Target, a DUF4160 domain-containing protein from Hyphomicrobiales: MLKTGKRDADADASVLEGYRFFFYSADGLEPAHIHVVKDGKEAKLWLNDVSVAVNLGYNARELGEIIRKTREHRGAFMEAWNGYFGN

Starting binder, a nanobody (VHH): EVQLVESGGGLVQPGGSLRLSCTASGMDITKHTVGWYRQAPGNQRELAATIDSRGNTKYADSVKGRFTISRDKNTVYLQMNSLKPEDTAVYYCHLEKELMPGLYLIYWGQGTQVTVSS

Co-folded model of the target and the binder:
């Protein structure tokens, strides 16, 4: 059952099923993208079309979950990217 | 914008001590998770120590009891005692800023060399 109250505004990596999403501060000249890390595995996805640029260790099921979560939050991730890098 | 500048590295004998500093320009680091990673030649970069916005610390098992992380408003420190040759590495300052729940912005410093003579 989805909990909707207390955690809606405070979601973190544990709420996102242990996946950590991030940008590097040095990456602003690249097309918008997101890095995703869990359990020593890493992926990079382009935010424009949510395509996989790099996959280091995720299996197909895990990568499918990552793509789905990235699509769900794509608008917010793009807004954050543009807000930080000035696009 | 924000730069992380490390200092305090150098050459030290086994059993010696060093204190690393990392200054973050333009940021109150007490609001974020900050810390230190290290990379020896031929190895992947690994966590040494972090401290989060609530003051909770985390240490790699290999340094626990010998290293102590601390901070003030714009500087994070790593006190390294009882140094061993296996502590030889480039030490990188790391800052993790939450942009929104579940999304972070990662900063890395340029690194400072620590060499423990064999």
């Amino acid at each position: 059952m989805l909990k909707t109250g207390k955690r809606d505004a405070d979601a973190d990596a544990s709420v996102l099923e242990g996946y950590r999403f991030f940008f590097y501060s040095a990456d602003g000249l690249e097309p918008a993208h997101i890095h995703v890390v869990k359990d020593g595995k890493e992926a990079k996805l382009w935010l424009n079309d949510v395509s996989v640029a790099v996959n280091l260790g995720y299996n197909a099921r895990e990568l499918g979950e990552i793509i789905r979560k990235t699509r769900e939050h794509r608008g917010a991730f793009m807004e954050a990217w543009n807000g930080y890098f000035g696009n | 914008e924000v730069q992380l500048v490390e200092s305090g590295g150098g050459l030290v004998q086994p059993g010696g001590s060093l204190r690393l500093s990392c200054t973050a320009s333009g940021m109150d680091i007490t609001k974020h998770t900050v810390g230190w990673y290290r990379q020896a030649p031929g190895n992947q970069r690994e966590l040494a120590a972090t401290i989060d916005s609530r003051g909770n610390t985390k240490y790699a098992d290999s340094v626990k009891g010998r290293f102590t992380i601390s901070r003030d408003k714009n500087t994070v420190y790593l006190q390294m005692n009882s140094l061993k040759p296996e502590d030889t590495a480039v030490y990188y300052c790391h800052l993790e800023k939450e942009l929104m729940p579940g999304l972070y912005l990662i900063y890395w410093g340029q690194g400072t060399q620590v060499t423990v003579s064999s």

The site centred on a target strand running from Arg20 to Tyr24, with Ser25 just beyond it and Ile34 and the helical residues Ala76, Phe77, Ala80 and Tyr84 nearby. The binder's CDR3 loop lay along this strand, where Gly102, Tyr104 and Ile106 made backbone hydrogen bonds with target Phe21, Phe23 and Ser25. Binder Glu96 formed a salt bridge with target Arg20. Residues were numbered sequentially along each chain, not by an antibody scheme. All structures and binding changes here were computed predictions, and none was measured.

Predicted binding was reduced after the binder swap Leu105→Phe. The leucine had rested against target Phe23, Ser25 and Tyr84, whereas the candidate could not be placed reliably on the target. Phenylalanine is also hydrophobic, so its larger, flatter shape was the likelier problem.

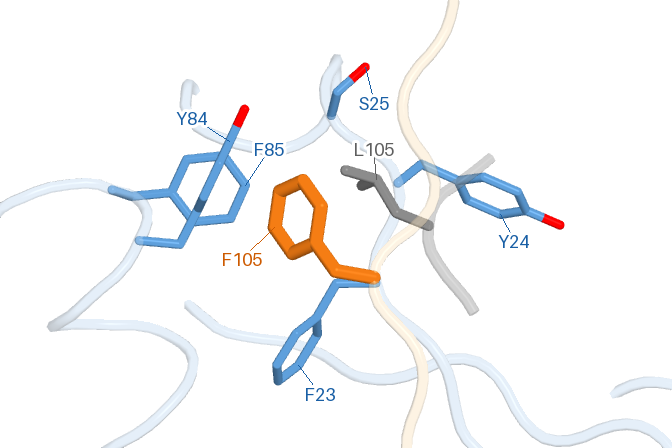
Leu105→Phe near target Phe23, Ser25 and Tyr84, with the old side chain gray, the new one orange and target residues blue. Throughout, dashed lines are the polar contacts of just the one model drawn; only those that persist from model to model count as bonds in the text.

The Leu105→Ala candidate, also built from the starting design, was predicted to be a far weaker binder. No dependable complex emerged. A lone methyl group probably could not fill the space that leucine had occupied between the rings of target Phe23 and Tyr84.

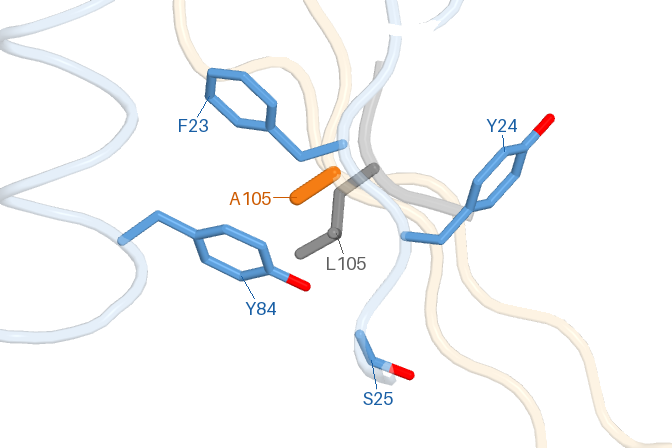
Leu105→Ala beside target Phe23, Tyr24, Ser25 and Tyr84.

Where Leu103→Ile was made, the binder's modelled affinity fell. Leucine had reached into a hydrophobic pocket formed by target Phe21, Phe22, Phe23, Ile34 and Phe77, and isoleucine kept only the contact with Phe77. The two residues are the same size, but isoleucine branches closer to the backbone, which apparently put less of its bulk inside the pocket.

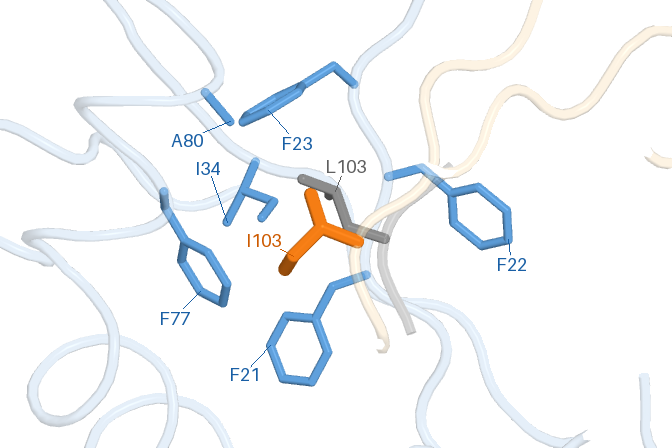
Leu103→Ile among target Phe21, Phe22, Phe23, Ile34 and Phe77.

The Tyr104→Trp candidate's predicted affinity increased, and it became the best design so far. Both side chains lay against target Arg20, and both residues made backbone hydrogen bonds with target Phe21 and Phe23, so the contacts alone did not explain the gain. The broader indole ring may have offered a better surface for arginine's flat, positively charged end.

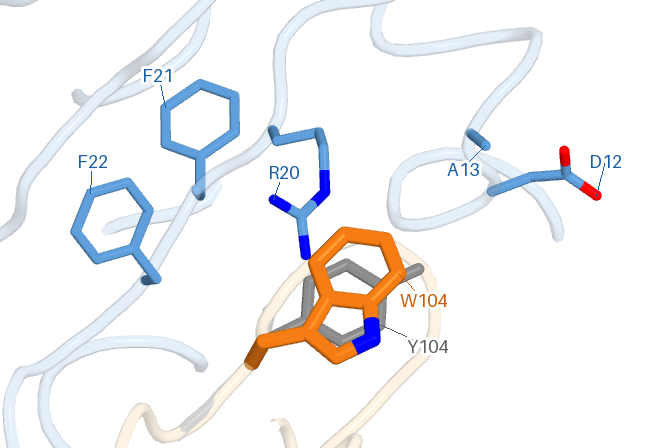
Tyr104→Trp with target Asp12, Ala13, Arg20, Phe21 and Phe22.

Versus the best design so far, now carrying Trp104, Leu105→Arg was predicted to bind far worse. The candidate had no trustworthy bound arrangement. Leucine's neighbours included target Phe23 and Tyr84, and forcing a long, charged side chain into that largely nonpolar space was probably costly.

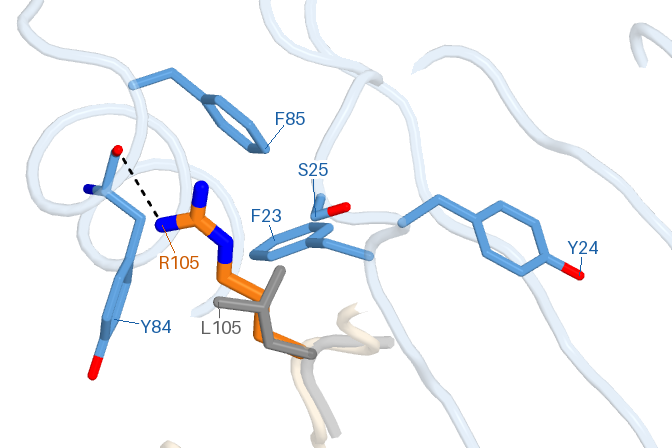
Leu105→Arg near target Phe23, Ser25, Tyr84 and Phe85.

With Leu105→Gly in place, the binder was expected to underperform the best design so far by a wide margin. Glycine only grazed target Phe23 and Tyr84, and the binder shifted. Its Tyr107 lost contact with target Ser25, its Trp108 left target Tyr24, and its Glu98 approached the likewise negative target Asp12. New contacts from binder Leu99 to target Tyr84 and from binder Trp104 to target Phe22 evidently did not compensate. The leucine seemed to help seat the surrounding loop.

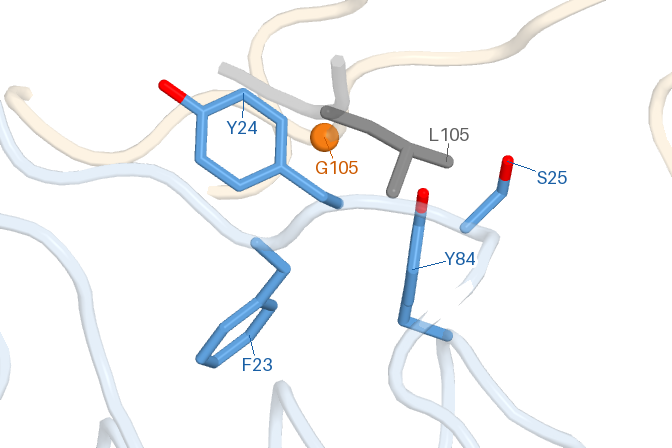
Leu105→Gly beside target Phe23, Tyr24, Ser25 and Tyr84.

Computed binding dropped sharply after Ile106→His. Isoleucine had leaned on target Phe22 and Tyr24 while its backbone bonded to target Phe23 and Ser25. The candidate's placement was too uncertain to read contacts from, but a polar imidazole was plausibly a poor substitute for a branched hydrocarbon on this aromatic patch.

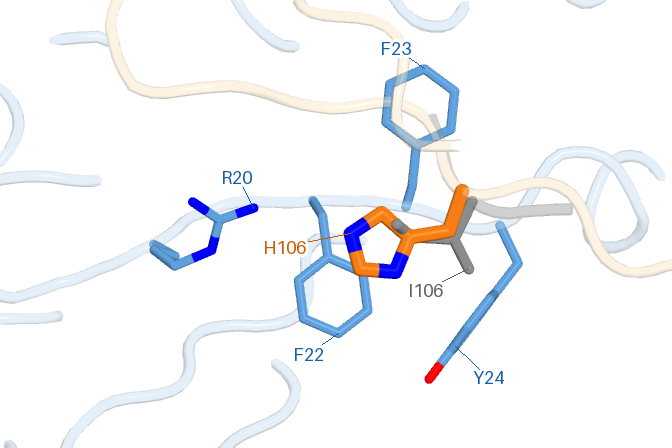
Ile106→His with target Arg20, Phe22, Phe23 and Tyr24.

The Leu105→Trp candidate was built from the best design so far and came out as much the weaker binder in the prediction. It yielded no reliable complex. The indole was probably too bulky for leucine's niche among target Phe23, Ser25 and Tyr84, in keeping with the earlier phenylalanine result.

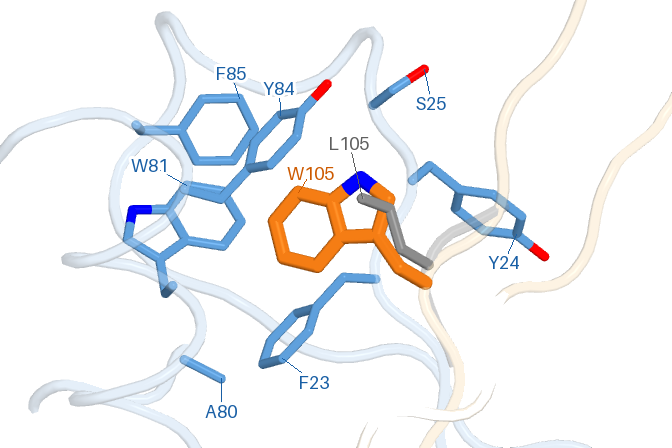
Leu105→Trp among target Phe23, Ser25, Ala80, Trp81 and Tyr84.

Where Leu99→Pro was made, predicted affinity fell steeply. Leucine had contacted target Phe23, and how the candidate would sit was left unresolved. Proline shortens the side chain's reach, restricts the backbone and removes its amide hydrogen, so either lost packing or a distorted CDR3 could have been responsible.

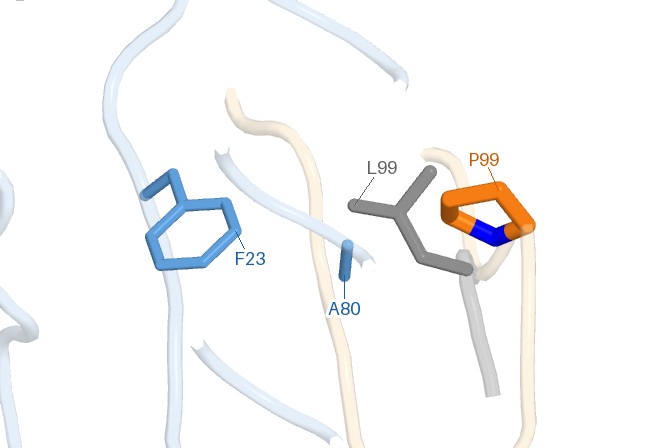
Leu99→Pro laid onto the earlier design's pose, with target Phe23 and Ala80.

The Tyr107→Glu candidate's modelled affinity decreased. Tyrosine had lain against target Ser25 and hydrogen-bonded to target Tyr84. Glutamate stayed against Ser25 and formed a hydrogen bond with it, but the link to Tyr84 disappeared, as did a bond from the binder's Ile106 backbone to Ser25. The new polar contact was apparently worth less than the ring and the bonds it replaced.

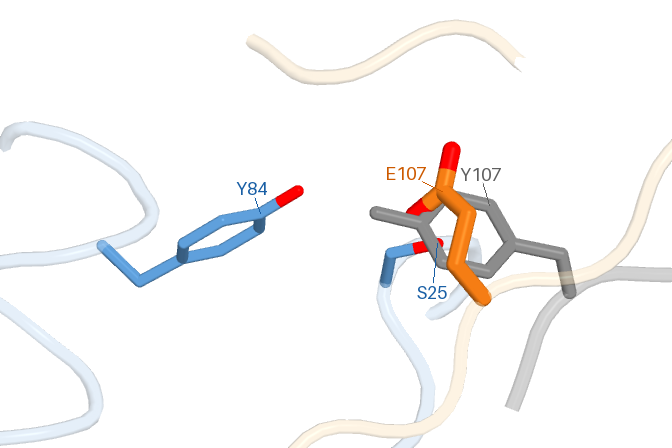
Tyr107→Glu beside target Ser25 and Tyr84.

Versus the best design so far, Ile106→Phe was predicted to bind worse. Phenylalanine kept the backbone hydrogen bonds and the contacts with target Phe22 and Tyr24, and it also reached target Arg20, while the binder moved on the target. The contacts gave no clear cause for the loss, although accommodating the ring may have compromised the fit along the strand.

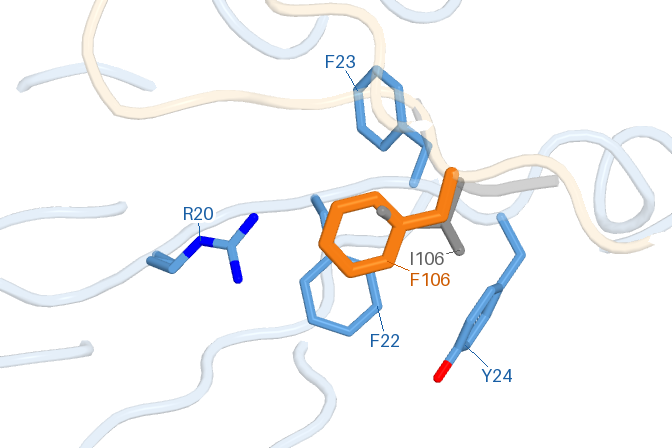
Ile106→Phe with target Arg20, Phe22, Phe23 and Tyr24.

With Ile106→Val in place, the binder roughly matched the best design so far in predicted affinity, and Ile106 was retained. Despite a shift in position and a lost hydrogen bond to target Ser25, valine still met target Phe22 and Tyr24 and preserved the backbone-to-backbone pairing with Phe23 and Ser25. Isoleucine and valine are both β-branched and favor extended strands, which could explain why they fared better than histidine or phenylalanine.

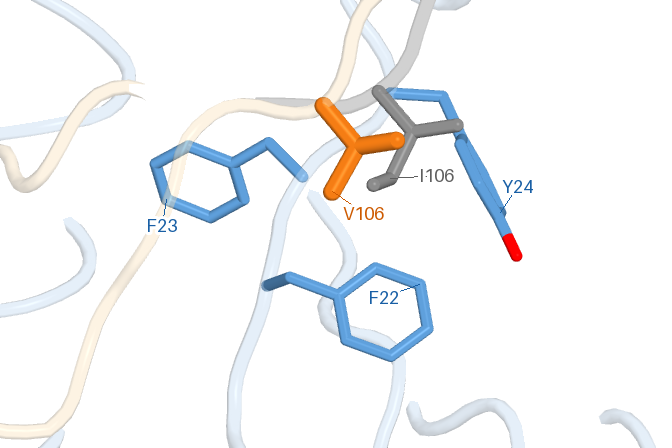
Ile106→Val near target Phe22, Phe23 and Tyr24.

Predicted binding was essentially unchanged after Pro101→Asn, and the swap was not kept. Proline had only brushed target Leu16, and asparagine made similarly faint contact with target Ala9, Ala11 and Asp12. As the binder resettled, its Leu105 gained contact with target Tyr24 and its Ile106 lost a hydrogen bond to target Ser25. Neither side chain at position 101 appeared to contribute much.

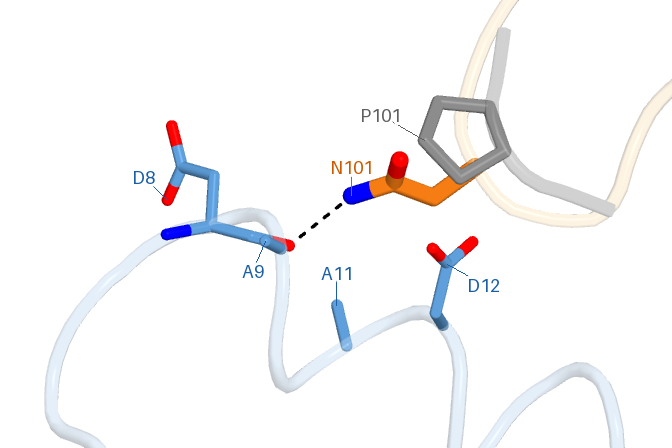
Pro101→Asn near target Asp8, Ala9, Ala11 and Asp12.

The Leu103→Phe candidate, built from the best design so far, was the stronger binder by prediction, so Phe103 was carried forward with Trp104. The ring kept leucine's contacts with target Phe21, Phe22, Phe23, Ile34 and Phe77 and extended to Ala80. The binder shifted, bringing its Tyr107 against target Tyr84, while its Met100 left target Ala76 and its Ile106 gave up a hydrogen bond to target Ser25. Fuller occupation of the aromatic pocket probably outweighed those losses, consistent with the poorer showing of isoleucine, which had reached less of it.

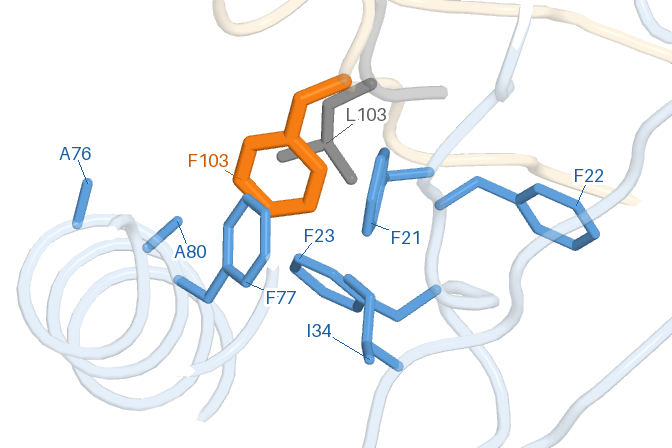
Leu103→Phe among target Phe21, Phe22, Phe23, Ile34, Phe77 and Ala80.

Where Leu105→Phe was made again, this time alongside Phe103 and Trp104, computed affinity dropped far below that of the best design so far. Leucine had been touching target Phe23, Tyr24, Ser25 and Tyr84, and the candidate gave no credible bound structure. The nearby swaps had apparently opened no room for a ring at position 105.

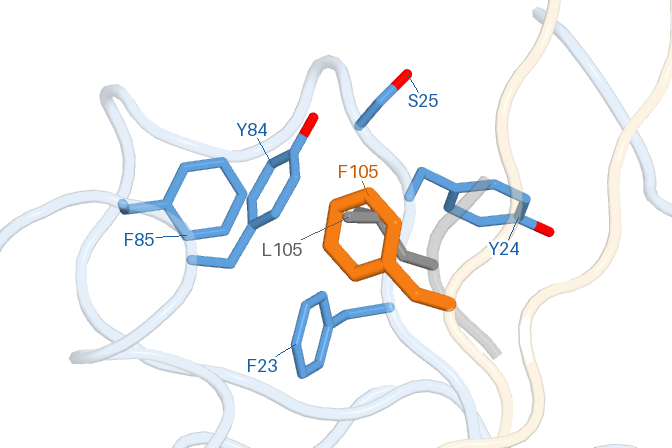
Leu105→Phe with target Phe23, Tyr24, Ser25, Tyr84 and Phe85.

The Tyr107→Trp candidate's predicted affinity increased, and the swap was kept. In the design carrying Phe103, the tyrosine had rested on target Ser25 and Tyr84 but lacked its earlier hydrogen bond to Tyr84. With a shift of the binder, tryptophan held both contacts and also hydrogen-bonded to Tyr84. The indole's broad face and NH donor seemed to allow packing and bonding at once.

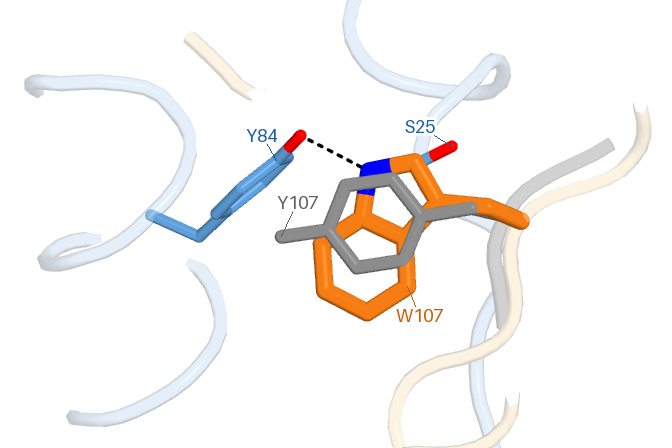
Tyr107→Trp beside target Ser25 and Tyr84.

The best design overall carried Leu103→Phe/Tyr104→Trp/Tyr107→Trp and was predicted to bind far better than the starting nanobody: EVQLVESGGGLVQPGGSLRLSCTASGMDITKHTVGWYRQAPGNQRELAATIDSRGNTKYADSVKGRFTISRDKNTVYLQMNSLKPEDTAVYYCHLEKELMPGFWLIWWGQGTQVTVSS

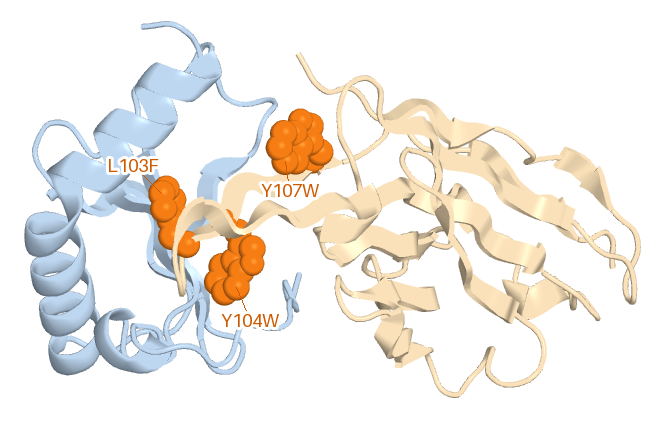
The final complex, with the target pale blue, the binder pale orange and the side chains from Leu103→Phe/Tyr104→Trp/Tyr107→Trp as orange spheres.

The predictions favored a binder whose CDR3 backbone paired with target Phe21, Phe23 and Ser25 through positions 102, 104 and 106, with hydrophobic side chains shaped to each neighbouring patch. Aromatic residues did best at three binder positions: phenylalanine at 103 in the hydrophobic pocket, tryptophan at 104 against target Arg20, and tryptophan at 107 beside target Ser25 and Tyr84. Position 105 favored leucine over every smaller, larger or charged replacement tried, and position 106 favored β-branched isoleucine or valine. Position 101 accepted proline or asparagine. The final interface also retained binder Leu99 on target Phe23, along with binder Glu96 at target Arg20 and framework Trp108 on target Tyr24, though Glu96 and Trp108 were never varied. The predictions argued against rings at 105 or 106, a cavity or positive charge at 105, isoleucine at 103, glutamate at 107 and proline at 99.